The target was an HTH marR-type domain-containing protein from Paracoccus marcusii.

Target sequence: MKQLGFTLGGAIRNFQQARRTKQQAEAETLERLAIRAGLNPATAATLALNLVTTPRLEQEPFIMMTASQNAAVVRWLRQHSKRPQAALALWAELFTAVHPTTGEIMLSRAELAERVAIDAKNVSSIMTELVSINAITRQRAGRRMRYFMNPNVATHIASPEARAKVREEAGPLLRIMEGGKA

Starting binder sequence: SETTEKVETEFEGYTFIVYIIFDEDEPDIANMLRNPDLVIRPKEPVPNKALLINLVAEPVANFLEELAQ

Here is the predicted structure of the unmutated complex.
């Protein structure tokens, strides 16, 4: 897997250097945690060093996705959606439309259909698939349907305490979590 | 309390910044590594931004799952 922008040899050298500073002492603690968790030593050293030098999140708008939960939705759509490629594209576009405090998906079905270049009926079908696994929720508000992103999958909530509260209330992914437990 | 790591990775010829947000309070280290939150931004303008960010997120999650084992 070619990612994360580091090499094994470089990570080993960084590991040895990290033991020599105040930050290095903190990095060694995190590195031991990572090695205990099963990381190879070079990867653990690089990860630990990056963690102790972590910059603050920038103040620009963001959406935060849970690595395991988002991956589970993506796998499920590939395997079970009637329109897997369109569903993956729509799923990705939903992230751009999540309201930062309510989690509501603010784009209309027609707007989503235009962005993904599919018929609005197909948007409705895919949204129903996502509701069926609790990746999004659906609420009737008078004559219209409102959709909300499950904050266990993706959220704009920056406060860890507020985020944990809404995640507890939202519940886990369905069916995917049963299959993903293996 | 949370710890954020910033990592750069290349995907499909573009560079992405991945912020990995770990839950320091998670007592099981494997679960901490497996279940972080991600914020992903391209470093330069990219076509199909939403799709590429989601496609980058999947190999990052797979990498974290492998590390957690």
């Amino acid at each position: 897997m070619k990612q994360l922008g580091f090499t094994l040899g470089g990570a080993i050298r960084n590991f040895q250097q990290a033991r020599r500073t105040k930050q290095q002492a903190e990095a060694e603690t995190l590195e031991r945690l990572a090695i205990r968790a099963g990381l190879n030593p070079a990867t653990a050293a690089t990860l630990a060093l990056n963690l102790v030098t972590t910059p603050r999140l920038e103040q620009e708008p963001f959406i935060m996705m849970t690595a395991s939960q988002n991956a589970a939705v993506v796998r499920w759509l590939r395997q079970h959606s009637k329109r897997p490629q369109a569903a993956l594209a729509l799923w990705a576009e939903l992230f751009t439309a999540v309201h930062p405090t309510t989690g509501e998906i603010m784009l209309s079905r027609a707007e989503l259909a235009e962005r993904v270049a599919i018929d609005a009926k197909n948007v409705s079908s895919i949204m129903t698939e996502l509701v069926s696994i609790n990746a999004i929720t659906r609420q009737r508000a008078g004559r219209r349907m409102r959709y909300f992103m499950n904050p266990n999958v993706a959220t704009h909530i920056a406060s860890p305490e507020a985020r944990a509260k809404v995640r507890e209330e939202a519940g886990p992914l369905l069916r995917i979590m049963e299959g993903g437990k293996a | 309390s949370e710890t954020t790591e910033k990592v750069e990775t290349e995907f499909e010829g573009y560079t992405f910044i991945v912020y990995i947000i770990f839950d320091e309070d998670e007592p099981d280290i494997a679960n901490m590594l497996r279940n972080p939150d991600l914020v992903i931004r391209p470093k330069e303008p990219v076509p199909n931004k939403a799709l590429l960010i989601n496609l980058v997120a999947e190999p990052v999650a797979n990498f974290l799952e492998e590390l957690a084992q």

Every structure here, and every gain, loss or tie in binding, was computed rather than measured.

## Mutant 1

Val39Ile + Pro59Leu was a heavy loser for predicted binding. In the parent, Val39 on binder strand 3 lay against target Phe62 and Met64, while Pro59 on helix 2 had no lasting contact. The mutant could not be placed reliably. An extra methylene may have crowded the valine's site, but a change in the helix could also have been responsible.

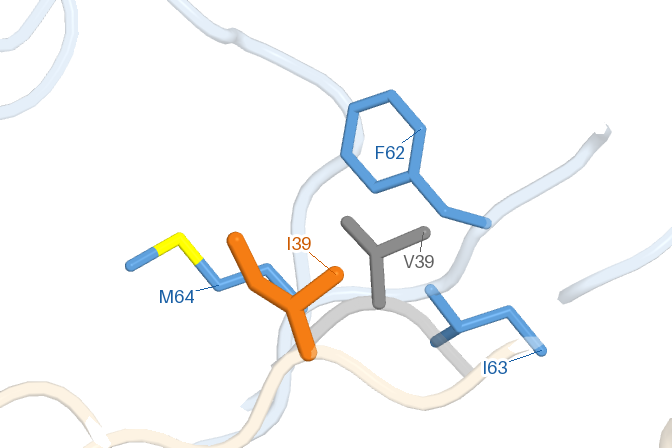
Val39Ile near target Phe62, Ile63 and Met64, with the old side chain gray, the new one orange and target residues blue. In every panel, a dashed line is a polar contact in that particular model; some don't hold up in repeat predictions, and the text doesn't count them.

## Mutant 2

Thr9Asn + Leu64Ile was predicted to make binding much weaker, and left no dependable pose. Binder Thr9 on strand 1 had only grazed target Gln3, and Leu64 on helix 2 had grazed target Ala67. Such faint contacts explained little, though asparagine generally suits strands less well than threonine.

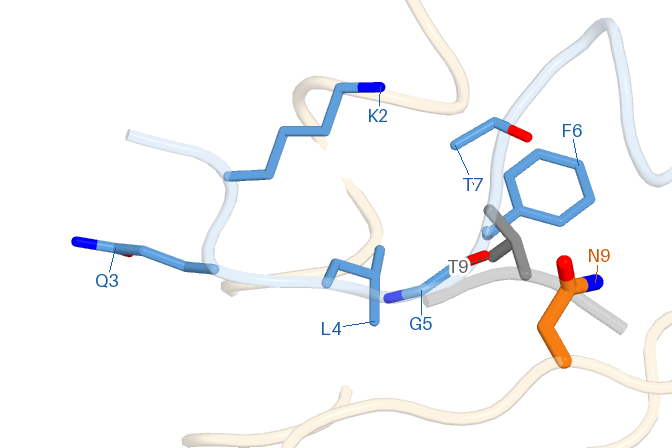
Thr9Asn beside the target stretch from Lys2 to Thr7.

## Mutant 3

With Glu10Gln + Phe22Tyr + Leu38Glu, the modelled interaction suffered badly. Binder Glu10 and Phe22 had made little or no contact, but Leu38 on strand 3 had formed a backbone hydrogen bond with target Met65 and rested against Ala67. Putting a charge at that nonpolar contact was a plausible reason that no clear pose emerged.

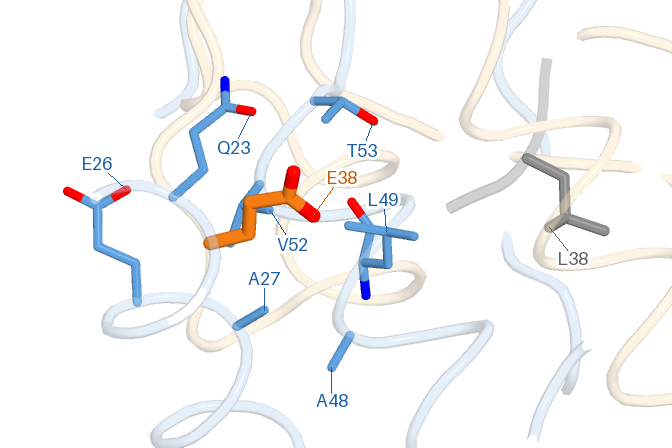
Leu38Glu, overlaid on the parent's pose, with target residues including Gln23, Glu26, Leu49 and Val52.

## Mutant 4

Thr4Tyr + Ile21Leu was a loser for predicted binding. Thr4 on binder strand 1 had brushed target Pro55 and Leu57, and Ile21 on strand 2 had brushed Leu57 and Met64. The mutant's placement was uncertain. Both substitutions removed beta-branched side chains, which favor strands, but the light contacts offered no firm explanation.

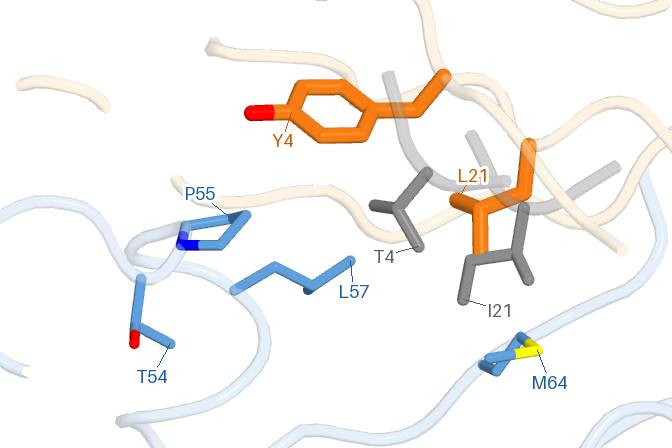
Thr4Tyr + Ile21Leu with target Thr54, Pro55, Leu57 and Met64.

## Mutant 5

Pro36Ala + Ala50Pro was predicted to make binding stronger, and the mutant became the parent. On binder helix 2, Ala50 had touched target Ala92, whereas the proline ring also reached Glu93 and Thr96, probably covering that helical surface better. In the binder loop, Ala36 kept the backbone hydrogen bond to target Ala67 but gave up the packing against it. The pose shifted, and a hydrogen bond to target Ser68 passed from binder Asn35 to the backbone of Arg34. Neither substitution could be credited alone.

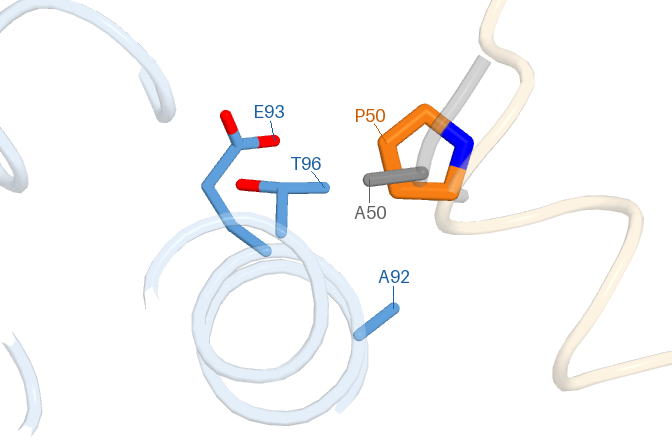
Ala50Pro with target Ala92, Glu93 and Thr96.

## Mutant 6

With Glu5Lys + Lys6Pro, the modelled interaction was essentially unaffected, and the parent was kept. Neither position on binder strand 1 had held a steady contact. Lys5 now lay along target Leu51, Val52 and Thr53, hydrogen bonding to the backbone of the latter two, and Pro6 met target Pro55. However, binder Ile21 lost its packing against target Leu57, and proline may have strained the strand, offsetting the gains.

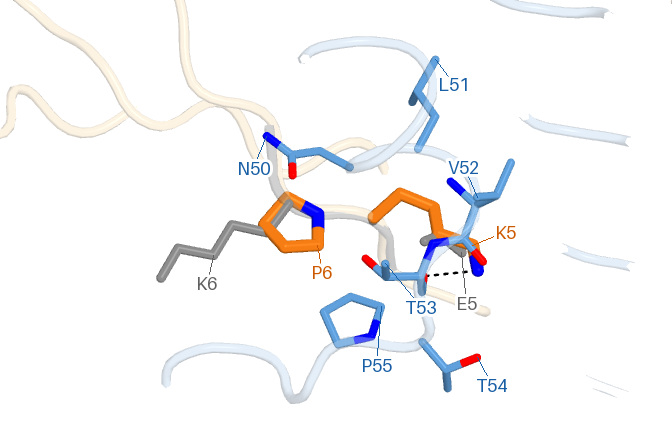
Glu5Lys + Lys6Pro with target Asn50 through Pro55, the parent overlaid on the new pose.

## Mutant 7

Glu5Phe + Asp37Tyr + Asn62Thr lost heavily in predicted binding, with no trustworthy pose. Binder Glu5 and Asn62 had made little or no contact. Asp37 on strand 3, by contrast, had touched target Met64, hydrogen bonded to Thr66 and formed salt bridges with Arg163 and Arg167. A neutral tyrosine could not replace those ion pairs, making it the likeliest cause.

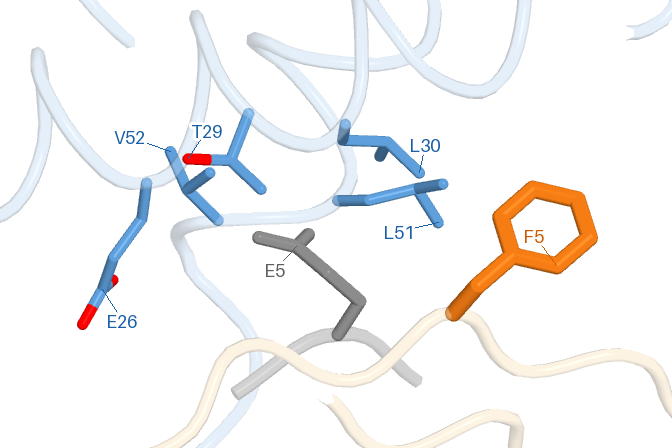
Glu5Phe, overlaid on the parent's pose, with target Glu26, Thr29, Leu30, Leu51 and Val52.

## Mutant 8

Glu5Thr + Asn35His was predicted to make binding little different, so the parent stayed. Binder Thr5, like the glutamate, found no steady partner, and His35 on helix 1 grazed target Thr66 as the asparagine had. The pose moved and binder Ile21 slipped off target Leu57, apparently at little cost.

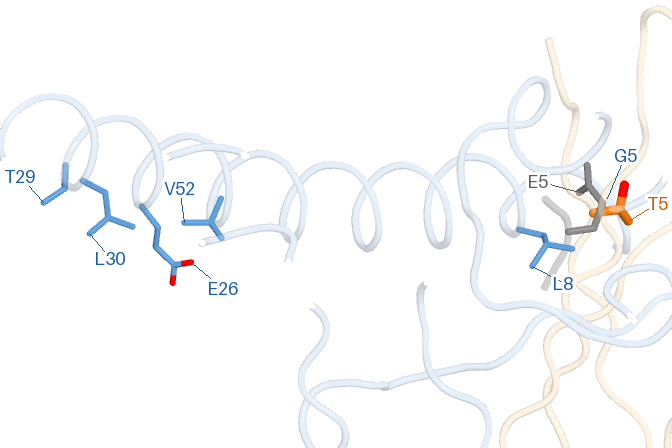
Glu5Thr with target residues including Glu26, Thr29, Leu30 and Val52.

## Mutant 9

Under Lys6Arg + Leu38Pro + Asn54Phe, the computed interaction suffered greatly and the pose became unreliable. Binder Lys6 had had no steady partner, but the other positions were engaged. Proline lacks the amide hydrogen used in backbone pairing, so it may have disrupted Leu38's link to target Met65. On helix 2, Asn54 had touched target Ala92 and hydrogen bonded to Asn70, a bond phenylalanine's side chain could not make.

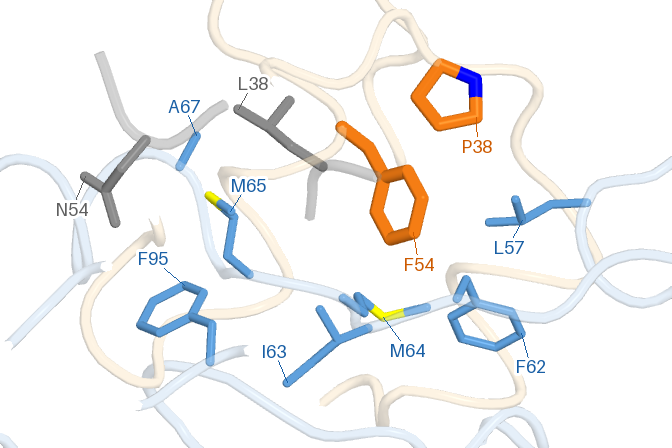
Asn54Phe + Leu38Pro, overlaid on the parent's pose, with target residues including Met64, Met65, Ala67 and Phe95.

## Mutant 10

Thr3Glu + Glu24Leu was a winner for predicted binding and was carried forward. Both binder positions had lacked steady contacts. In a shifted pose, Glu3 on strand 1 lay against target Phe15 and Arg19, and Leu24 in a loop met target Gln16. Binder Arg34 added a backbone-to-backbone hydrogen bond with target Ser68, and binder Phe63 settled against target Leu4. The benefit may have come from the longer side chain at position 3, the nonpolar one at 24 or the repositioning.

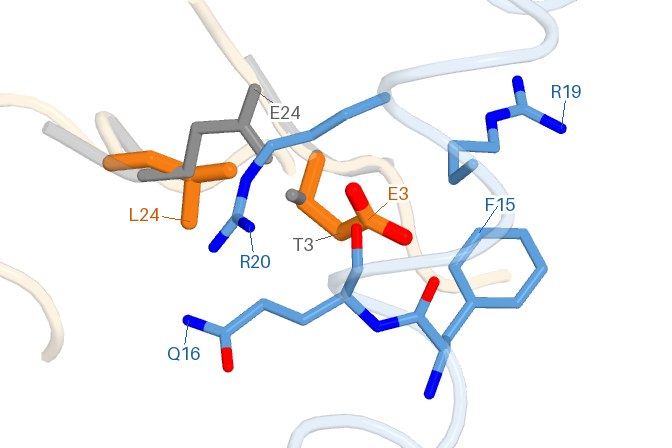
Thr3Glu + Glu24Leu with target Phe15, Gln16, Arg19 and Arg20, the parent overlaid on the new pose.

## Mutant 11

Asp37Glu + Leu38Glu was predicted to make binding far weaker, and no convincing pose remained. Glu37 preserved the charge that had paired with target Arg163 and Arg167, but its extra length may have spoiled the fit there and at target Thr66. Glu38 again introduced a charge where leucine had covered target Ala67. Either change could have unsettled binder strand 3.

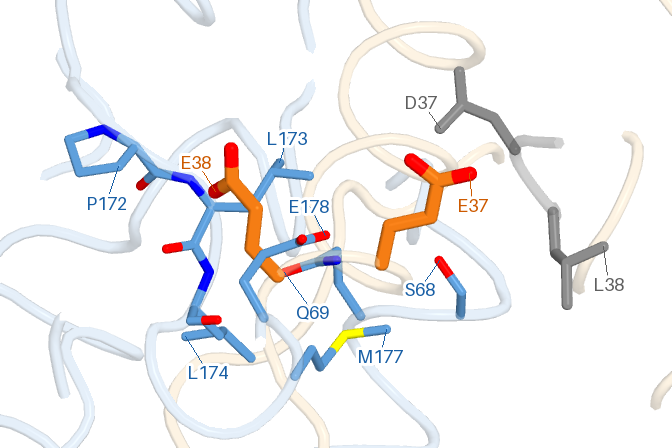
Asp37Glu + Leu38Glu, overlaid on the parent's pose, with target residues including Ser68, Gln69, Leu173 and Met177.

## Mutant 12

The modelled interaction suffered severely with Glu10Pro + Leu52Met, which could not be positioned with confidence. Binder Glu10 had only skimmed target Lys2, and Leu52 on helix 2 had no regular contact. The interface did not explain the loss, though proline might have distorted strand 1.

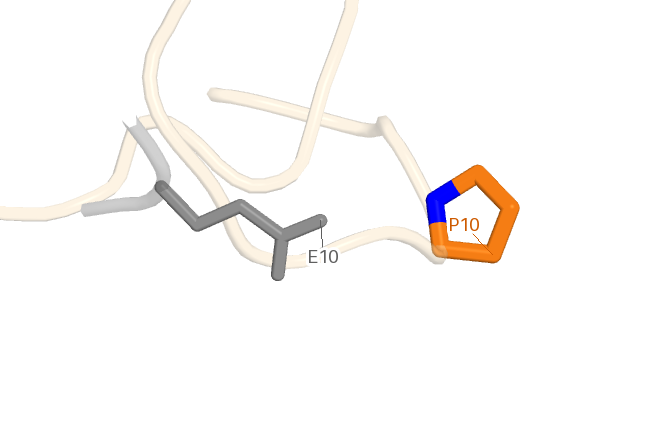
Glu10Pro, overlaid on the parent's pose, with no target residue near enough to draw.

## Mutant 13

Phe11Val + Leu38Pro was another heavy loser for predicted binding, without a reliable pose. Phe11 on binder strand 1 had not steadily touched the target, so shrinking it may have affected the fold. Pro38 again threatened the backbone pairing with target Met65.

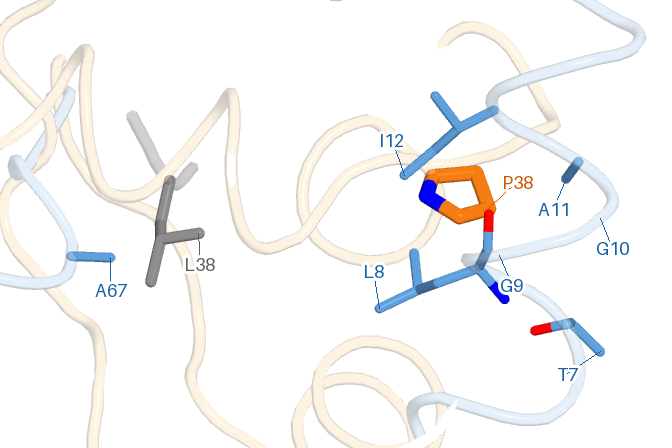
Leu38Pro, overlaid on the parent's pose, with target Thr7 through Ile12 and Ala67.

## Mutant 14

Glu10Ser + Ile53Leu was predicted to make binding much weaker. Binder Glu10 had grazed target Lys2, and Ile53 on helix 2 had grazed target Met65, but neither replacement held a contact. As the pose shifted, binder Glu3, Leu24 and Phe63 lost their packing against target Phe15, Gln16 and Leu4, respectively. The cost therefore seemed largely indirect.

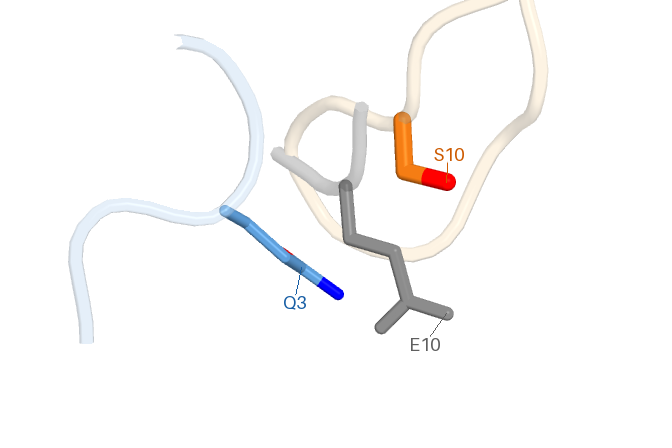
Glu10Ser with target Gln3.

## Mutant 15

With Glu3Asp + Arg34Gln, the computed interaction suffered. The shorter binder Asp3 left target Phe15 and Arg19 and only brushed Thr54. On helix 1, Gln34 kept a backbone hydrogen bond to target Ser68 but lost the backbone-to-backbone one. In the altered pose, binder Tyr19 packed and hydrogen bonded with target Glu58, and binder Glu65 formed a salt bridge with target Arg75, yet these gains apparently did not compensate.

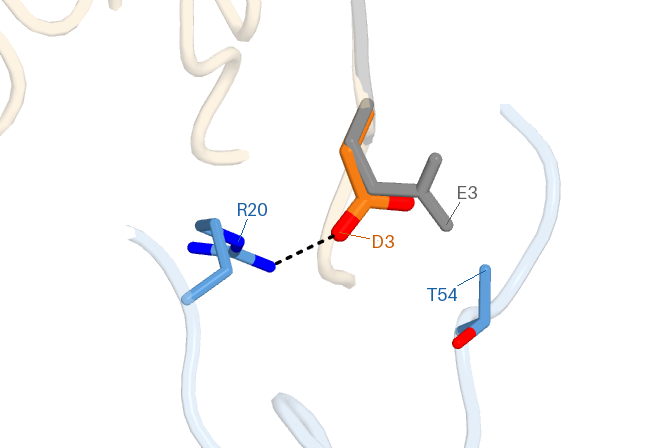
Glu3Asp with target Arg20 and Thr54, the parent overlaid on the new pose.

## Mutant 16

Glu5Arg + Ala30Gly + Pro59Lys won on predicted binding and became the parent. Binder Glu5 had merely skimmed target Phe15. Arg5 formed a salt bridge with target Glu26, lay against Leu51 and hydrogen bonded to its backbone, a natural use of a long, positive side chain. Gly30 on helix 1 remained out of steady contact, and Lys59 lost proline's faint touch on target Leu4.

The pose shifted, bringing binder Ile40 and Ala57 onto target Met65, while binder Glu3 and Leu24 left target Phe15 and Gln16. Arg5 was the most visible contributor, but it was not tested alone.

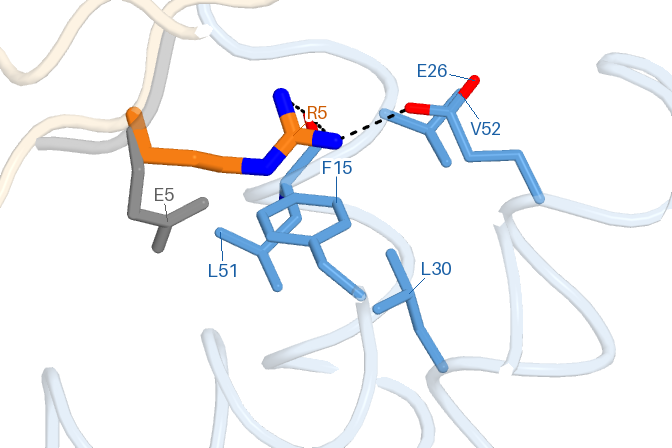
Glu5Arg with target Phe15, Glu26, Leu30, Leu51 and Val52, the parent overlaid on the new pose.

## Mutant 17

Ile53Trp + Glu58Trp was predicted to make binding far weaker, leaving no credible pose. On binder helix 2, Ile53 had lightly touched target Met65, while Glu58 had rested against target Val74 and formed a salt bridge with Arg78. The substitutions removed that charge pair and probably added more bulk than this face could accommodate.

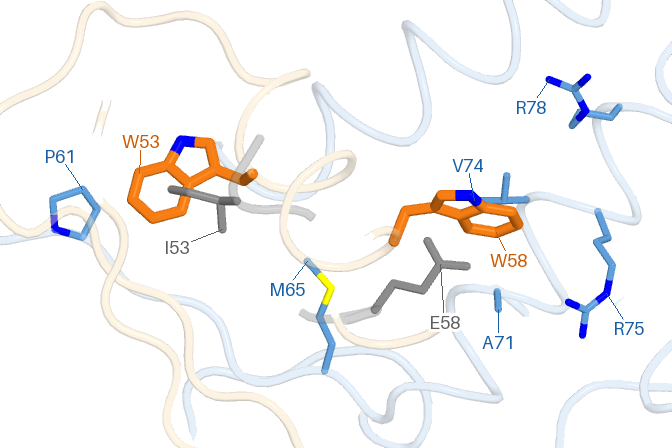
Glu58Trp + Ile53Trp with target Pro61, Met65, Ala71, Val74, Arg75 and Arg78.

## Mutant 18

The modelled interaction suffered sharply with Val7Leu + Leu38Phe, and the pose was again uncertain. Val7 on binder strand 1 had only brushed target Leu4 and Leu8. Phe38 kept leucine's nonpolar character, but its ring may have fitted poorly beside target Met65 and Ala67.

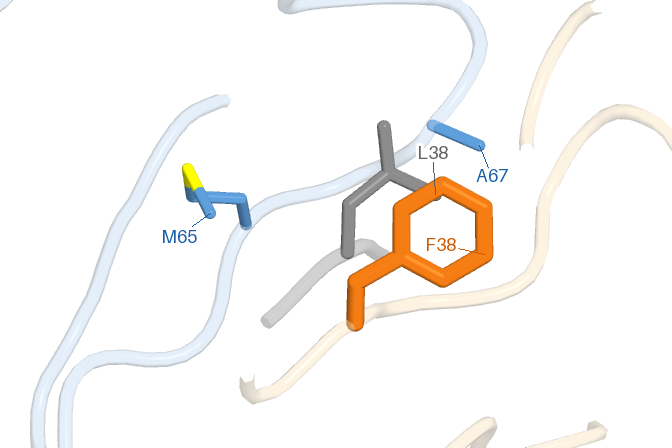
Leu38Phe with target Met65 and Ala67.

## What the predictions favored

The best design was mutant 16, with a confidently modelled interface and far better predicted binding than the start. It carried Thr3Glu + Glu5Arg + Glu24Leu + Ala30Gly + Pro36Ala + Ala50Pro + Pro59Lys.

Final binder sequence: SEETRKVETEFEGYTFIVYIIFDLDEPDIGNMLRNADLVIRPKEPVPNKPLLINLVAEKVANFLEELAQ

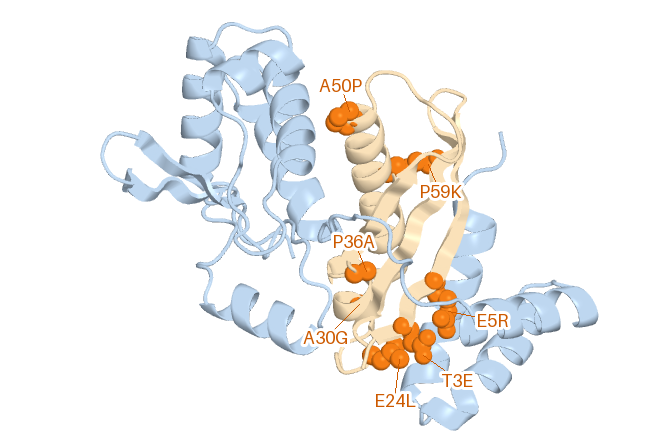
The final complex, with the target pale blue, the binder pale orange and side chains that differ from the start as orange spheres.

The predictions favored a binder that ran along the target from Glu60 to Ser68, anchored by backbone hydrogen bonds from binder positions 34, 36 and 38. Strand 3 supplied a short acid at 37 for target Arg163 and Arg167, aliphatic side chains at 38 to 40 for target Phe62, Met64, Met65 and Ala67, and Arg41 for target Glu60.

On binder helix 2, the preferred set was Pro50 and Leu51 around target Ala92, a hydrogen-bonding Asn54 for target Asn70, small alanines at 57 and 61, an acid at 58 for target Arg78, and Phe63 against target Leu4 and Gly5. On strand 1, binder Glu2 paired with target Arg163 and Arg5 with target Glu26, although binder Glu3 ended up close to the like charge of that same glutamate.

Because substitutions always came in groups, individual blame remained an inference. Still, the predictions argued against replacing binder Asp37, against charge, proline or an aromatic ring at 38, and against bulky aromatics at 53, 54 and 58. They also discouraged treating lightly engaged positions as free, since every mutant that altered binder Glu10 or Ile53 fared far worse.